# Side-chain substitutions in a minibinder for a CATRA-associated small protein

The target was a CATRA-Associated Small Protein domain-containing protein from Pseudonocardiaceae: MLEREARNDALDVLDDLLGWELPSDRWPEVSARLTALAAAVRANDSAGVTAATVQLELISPLMGPGMGKEPTVPPTDAVREQQAEIVDSLRDKPDDDHPRTG

The starting design was an 82-residue minibinder: SREEFIRELFELMKNGNGEKLYEKAEREFEKTGMSEEEAEEIIERIEELYKEEGLEFTEKMRKFLERLFKALIEAREERQAQ

Backbone model:
């Protein structure tokens, strides 16, 4: 029941996340935002999915050189596991953009 | 002002301050009742500012701003519908 745009946006950011490099203390914050995204997906809440996607982008390396010069690391195993579970959930859900016949 | 808001967002994006960026955008969209068309104009202005400084404005940055502004507009509309 998710809108196609919300689903695709979330999938785009989730795929990008696998290539992120962040200071090690940022990954728990990413994990918290992934938890919020997962909850919105379970609720079929398209606006919530979009909001959670934006919250992930707000802490991503997209925000440029403001991260300073601290060493960065790729995602932890726990984050990779969360990401995969959400991707699976998004791909198993019906597309809300399909016309209804009834 | 609209231009002041645009330049504040631009500086926050360059500095990587996502929390303050979100706070400023949320406050501005709440106060002004900004439309989707106005949001697109803001994105175009931010792209111009990046180009003026010789900085790359990527497709990922554009999509981020589009998602951010869409989410803020939708949240405001849901509150107003109640």

The site comprised an acidic helical patch (target Glu5, Asp9, Asp12 and Asp16), a helical stretch from Ala47 to Ile59, and the loop containing Leu62 and Met63. The binder met it mainly with its fourth helix. All structures were predicted, and every effect rests on a model's assessment of the interface rather than on measurement. Each mutant was compared with the baseline, the best design up to that point.

## 1. Binder positions 64 and 67

Changing Phe64 to Leu and Arg67 to Asp was computed to be unfavorable. In the fourth helix, Arg67 had formed salt bridges with target Asp9, Asp12 and Glu57. Aspartate instead put negative charge beside that cluster, probably causing repulsion. Leu64 retained contact with target Glu57, Leu58 and Met63 but lost Leu62.

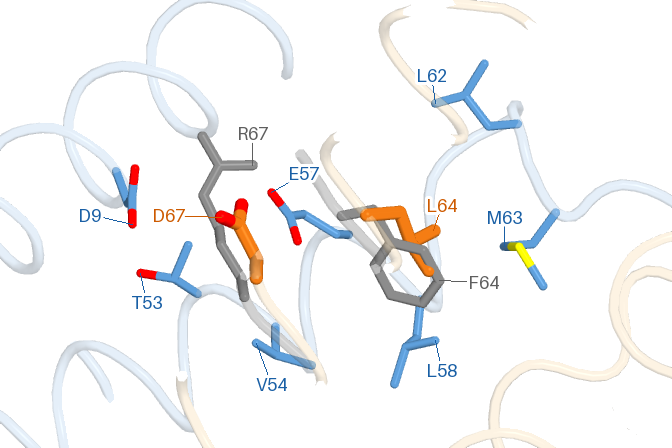
Arg67 to Asp and Phe64 to Leu near target Asp9, Glu57 and Leu58, with old side chains gray, new ones orange and target residues blue. The close-ups each come from a single predicted structure, whose polar contacts are dashed; the text follows the consensus of the predictions, so the two can differ.

## 2. Binder positions 70 and 74

With Lys70 to Ile and Glu74 to Tyr, the design was less likely to bind, by the model. Isoleucine gave up the salt bridge to target Glu5 and only grazed Thr50. Tyr74 rested against target Ala47, apparently without compensating.

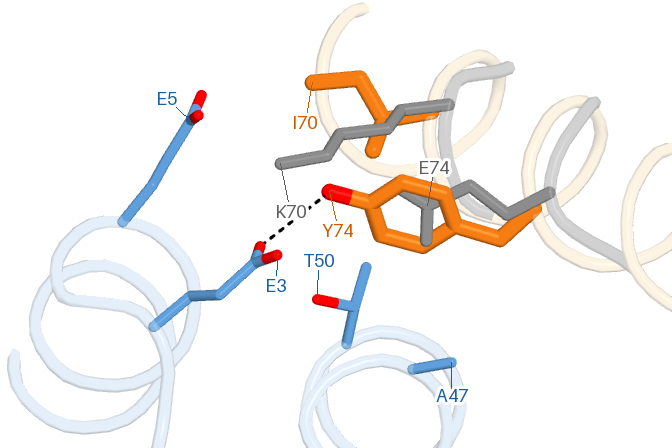
Lys70 to Ile and Glu74 to Tyr, with target Glu5, Ala47 and Thr50.

## 3. Binder positions 12 and 21

Leu12 to Ser and Leu21 to Trp were together computed to be unfavorable. Both leucines had lightly touched target Met63. Serine still did, while tryptophan found no lasting partner. Binder Leu68 also lost target Val54, so the substitutions may have disturbed the binder's own helix packing.

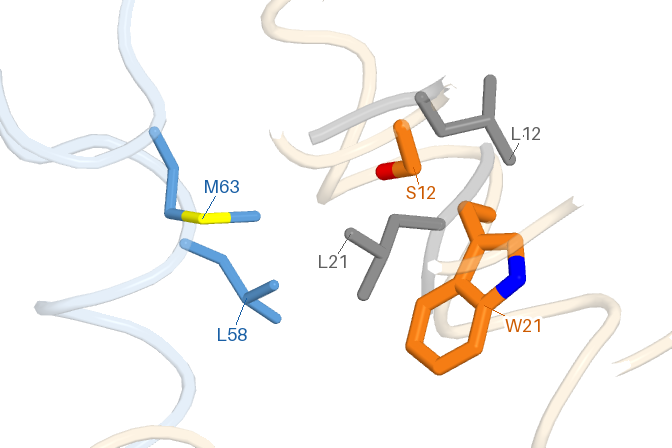
Leu21 to Trp and Leu12 to Ser, with target Leu58 and Met63.

## 4. Binder positions 67 and 78

The mutant carrying Arg67 to Met and Glu78 to Leu was less likely to bind, by the model. Methionine lay against target Asp9, Thr53 and Glu57 but could not supply arginine's charge. Position 78 stayed peripheral, and several contacts with the target's loop disappeared.

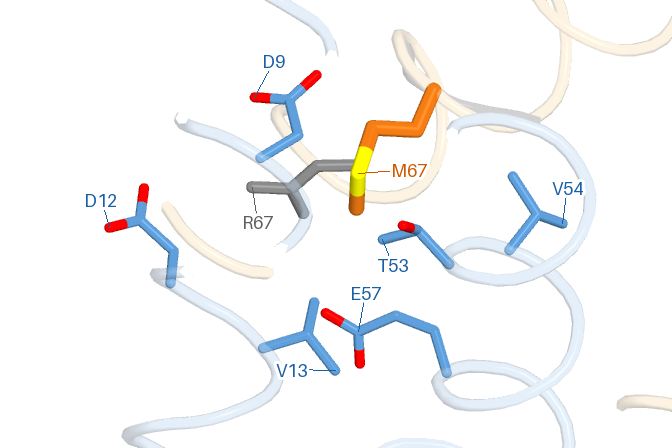
Arg67 to Met, with target Asp9, Asp12 and Glu57.

## 5. Binder positions 60 and 67

Lys60 to Glu with Arg67 to Ile was computed to be strongly unfavorable. No reliable pose emerged. Lys60 had paired with target Asp16, so reversing its charge while removing Arg67 plausibly spoiled the match to the acidic patch.

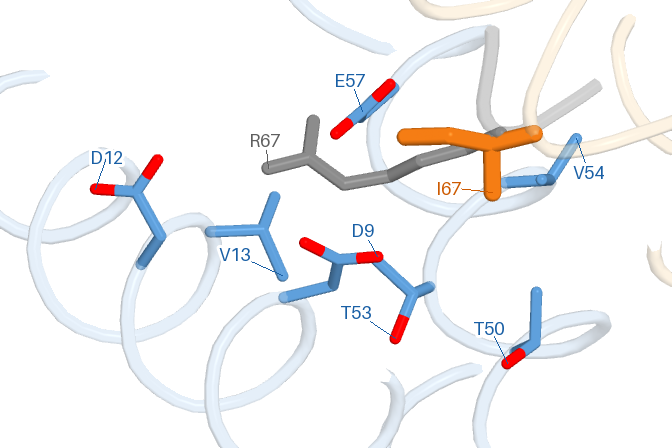
Arg67 to Ile, with target Asp9, Asp12 and Glu57.

## 6. Binder positions 14 and 71

Substituting Lys14 to Gln and Ala71 to Gly made binding less likely, by the model. Faint contacts dwindled: position 14 lost target Met63, and position 71 lost Ala51 and Val54. These changes explained little, although glycine may also have loosened the fourth helix.

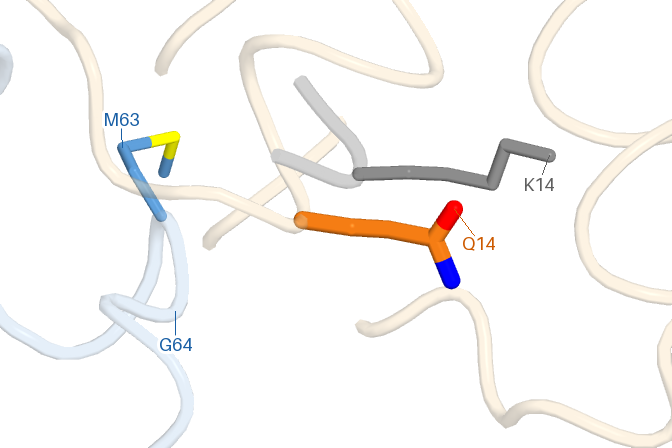
Lys14 to Gln, with target Met63 and Gly64.

## 7. Binder positions 22 and 60

After Tyr22 to Arg and Lys60 to Leu, the design was far less likely to bind, by the model, and could not be placed with confidence. The substitutions removed an aromatic ring from target Leu58 and the salt bridge to target Asp16. Either loss could have mattered.

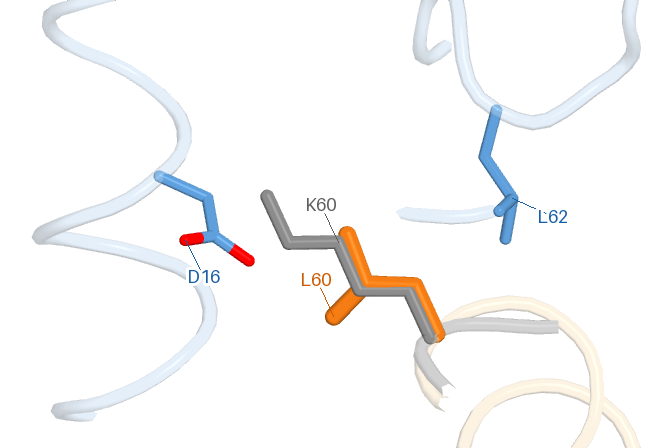
Lys60 to Leu, laid onto the earlier design's pose, with target Asp16 and Leu62.

## 8. Binder positions 19, 34 and 74

The combination of Glu19 to Arg, Met34 to Pro and Glu74 to Asn was computed to be favorable and became the baseline. Asn74 settled against target Ala47, which glutamate had only brushed, while binder Leu68 lost target Val54. Neither position 19, in the second helix, nor 34, in a loop, held a stable target contact before or after. The contacts did not clearly explain the gain.

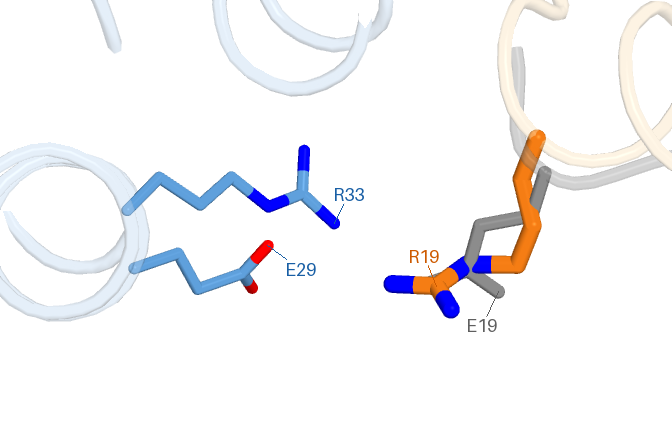
Glu19 to Arg, with target Glu29 and Arg33.

## 9. Binder positions 22 and 61

Tyr22 to His and Met61 to His made the design more likely to bind, by the model, and both were carried forward. The histidines preserved the packing against target Leu58 and Leu62, respectively, and binder Lys70 gained contact with target Thr50. Compact, polar rings may have suited the edges of these hydrophobic contacts, but neither substitution was tested alone.

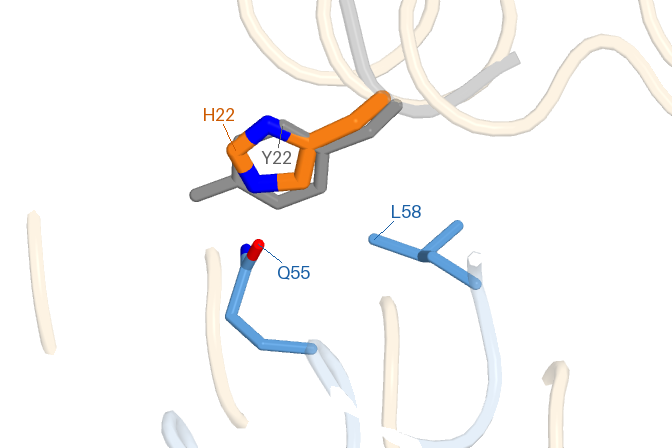
Tyr22 to His, with target Gln55 and Leu58.

## 10. Binder positions 16, 64 and 70

Gly16 to Asn, Phe64 to Trp and Lys70 to Arg were jointly computed to be very unfavorable. Gly16's backbone hydrogen bond to target Met63 passed to binder Gly18, leaving Asn16 skimming the target's loop. Trp64 lost target Leu62, while Arg70 kept the bridge to target Glu5. The bulkier indole may have fitted poorly, but the contacts did not account for so large a decline.

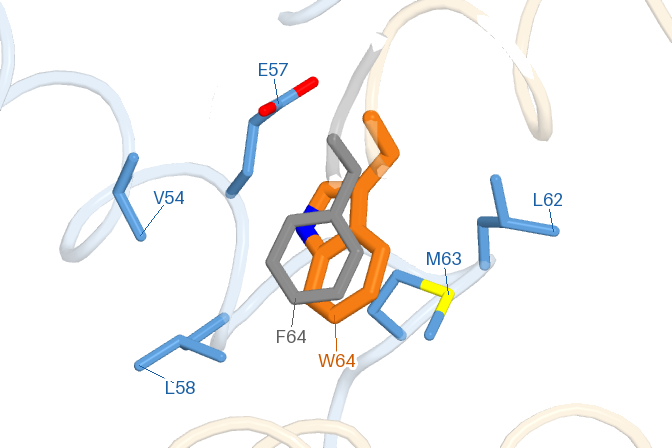
Phe64 to Trp, with target Glu57, Leu58, Leu62 and Met63.

## 11. Binder positions 67 and 74

With Arg67 to Lys and Asn74 to Tyr, binding was much less likely, by the model, and the pose was uncertain. Lysine preserved the charge but lacked the broad guanidinium group that can engage several carboxylates at once. Tyrosine beside target Ala47 could also have contributed, having appeared in an earlier unfavorable mutant.

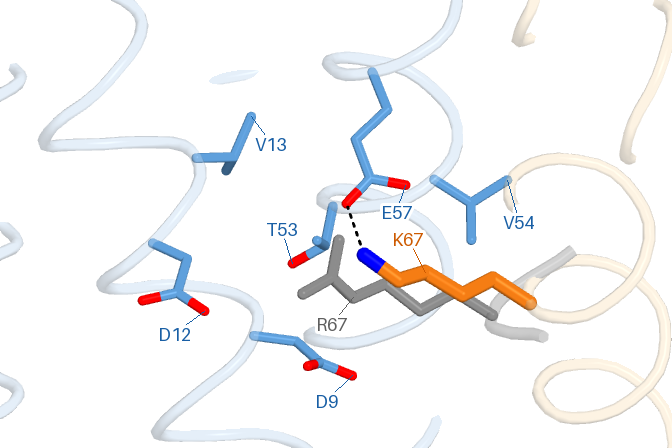
Arg67 to Lys, with target Asp9, Asp12 and Glu57.

## 12. Binder positions 60 and 71

The pair Lys60 to Gln and Ala71 to Glu was computed to be unfavorable. Glutamine reduced the salt bridge with target Asp16 to a hydrogen bond. Glu71 pressed against target Ala51, a nonpolar partner probably ill suited to a carboxylate. Binder Lys70 gained a bridge to target Asp9, evidently too little to compensate.

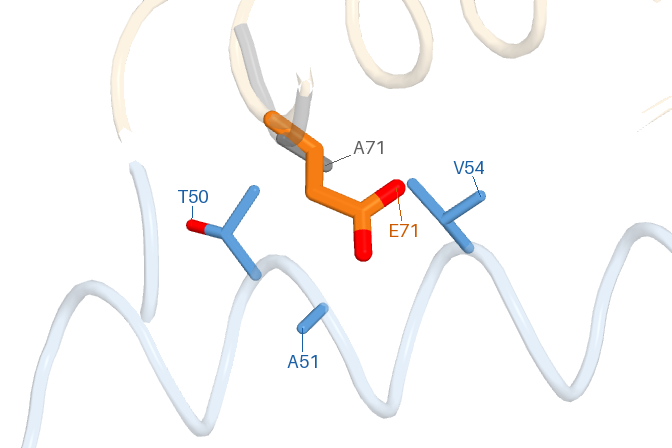
Ala71 to Glu, with target Thr50, Ala51 and Val54.

## 13. Binder positions 17 and 22

Asn17 to Lys with His22 to Lys left the design far less likely to bind, by the model. Loop position 17 remained without a steady partner. Lys22 still touched target Leu58 and added Gln55, so lost contacts were not the explanation. A flexible, charged chain may have covered leucine less well than a ring.

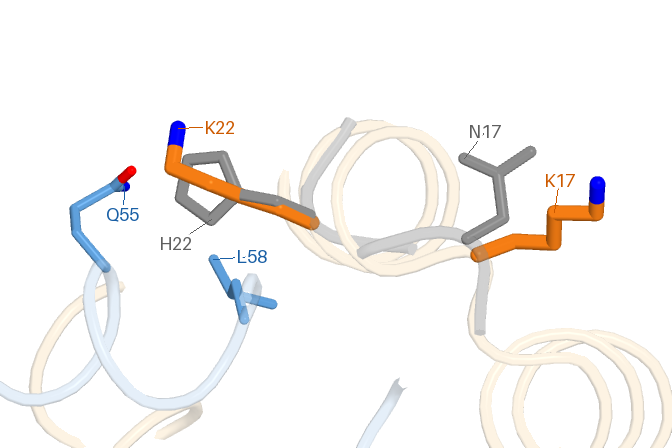
His22 to Lys and Asn17 to Lys, with target Gln55 and Leu58.

## 14. Binder positions 16 and 19

Gly16 to Lys and Arg19 to Glu were computed to be favorable, giving a new baseline. Lys16 hydrogen-bonded to the backbone of target Pro61 and lay against Leu62, while binder Gly18 took over the backbone bond to target Met63. The restored Glu19 formed a salt bridge with target Arg33, which arginine could not do. Binder Met13 packed against target Met63, and binder Lys60 gained target Leu62 as Phe64 lost it. The gain plausibly reflected both loop contacts and charge pairing.

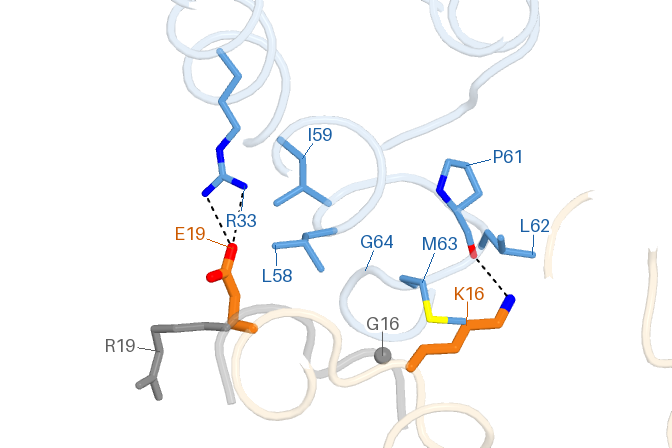
Gly16 to Lys and Arg19 to Glu, with target Arg33, Pro61, Leu62 and Met63.

## 15. Binder positions 16, 22 and 67

A mutant combining Lys16 to Arg, His22 to Thr and Arg67 to Ala was computed to be highly unfavorable. It yielded no dependable pose. Alanine could not bridge to the target's acidic cluster, threonine offered Leu58 no ring, and the contact with its loop may also have suffered.

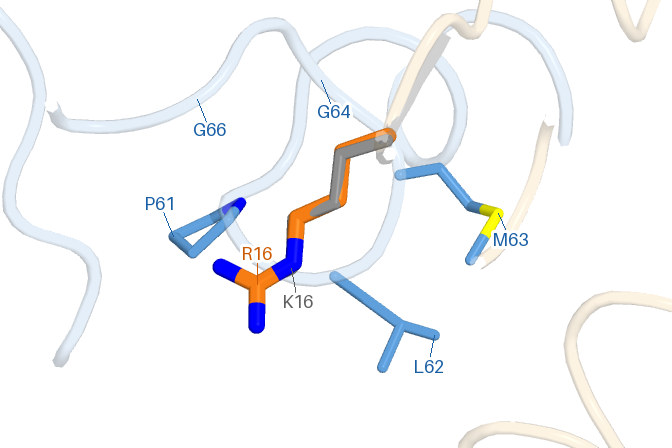
Lys16 to Arg, laid onto the earlier design's pose, with target Pro61, Leu62 and Met63.

## 16. Binder positions 13 and 19

Met13 to Lys and Glu19 to Ala made binding far less likely, by the model, and shifted the pose. Position 13, in the first helix, left target Met63, and alanine lost the bridge to target Arg33. The hydrogen bonds from binder Lys16 and Gly18 also vanished, suggesting that one or both original side chains had helped align the binder with the target's loop.

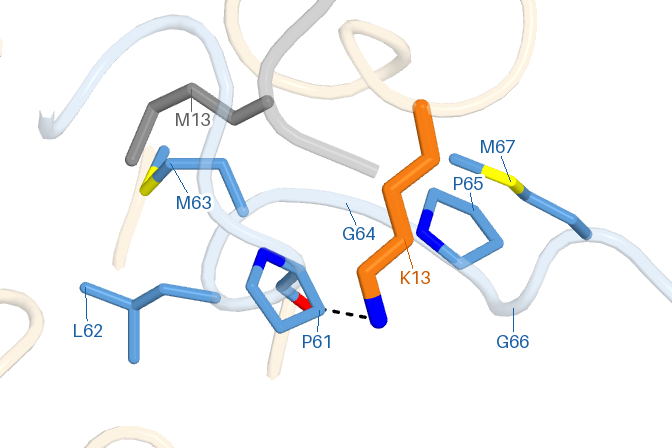
Met13 to Lys, with the old binder laid onto the new pose, near target Leu62, Met63 and Met67.

## 17. Binder positions 16 and 22

Lys16 to Arg with His22 to Lys was computed to be markedly unfavorable. Arg16 kept the hydrogen bond to target Pro61 but packed against Met63 instead of Leu62. Lys22 stayed on target Leu58. These modest changes left the large effect unexplained, although each substitution had appeared in another strongly unfavorable mutant.

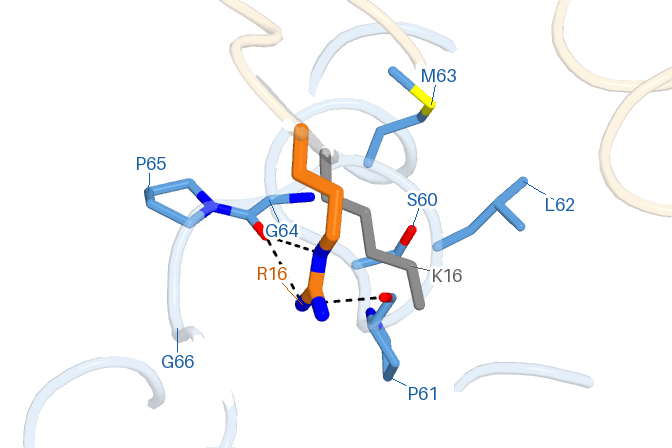
Lys16 to Arg, with target Pro61, Leu62 and Met63.

## What the predictions favored

The best design was mutant 14: SREEFIRELFELMKNKNGEKLHEKAEREFEKTGPSEEEAEEIIERIEELYKEEGLEFTEKHRKFLERLFKALINAREERQAQ

It carried Gly16 to Lys, Tyr22 to His, Met34 to Pro, Met61 to His and Glu74 to Asn. Its interface was predicted with confidence, and it was far more likely to bind than the starting design, by the model.

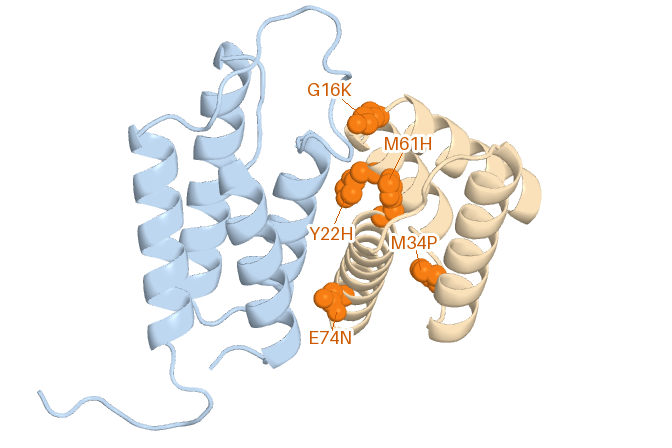
The final complex, with the target pale blue, the binder pale orange and side chains that differ from the start as orange spheres.

Because substitutions always came in groups, the preferences at single positions remained inferences. Against the target's acidic patch, the predictions favored positive charge: binder Arg67 for Asp9, Asp12 and Glu57, Lys60 for Asp16, and Lys70 for Glu5 and Asp9. Every mutant that replaced Arg67 fared worse, even with lysine.

Over target Leu58, they favored rings, with Phe at binder position 64 and His at 22. The target's loop was best met by binder Met13 and His61 for packing, Lys16 for packing and a hydrogen bond, and the Gly18 backbone. Binder Glu19 complemented target Arg33, and the small Ala71 and Asn74 suited the surface around target Ala51 and Ala47.

The predictions argued against neutral or acidic residues at binder positions 60 and 67, long basic side chains at 22, lysine at 13, arginine at 16, and either leucine or tryptophan at 64.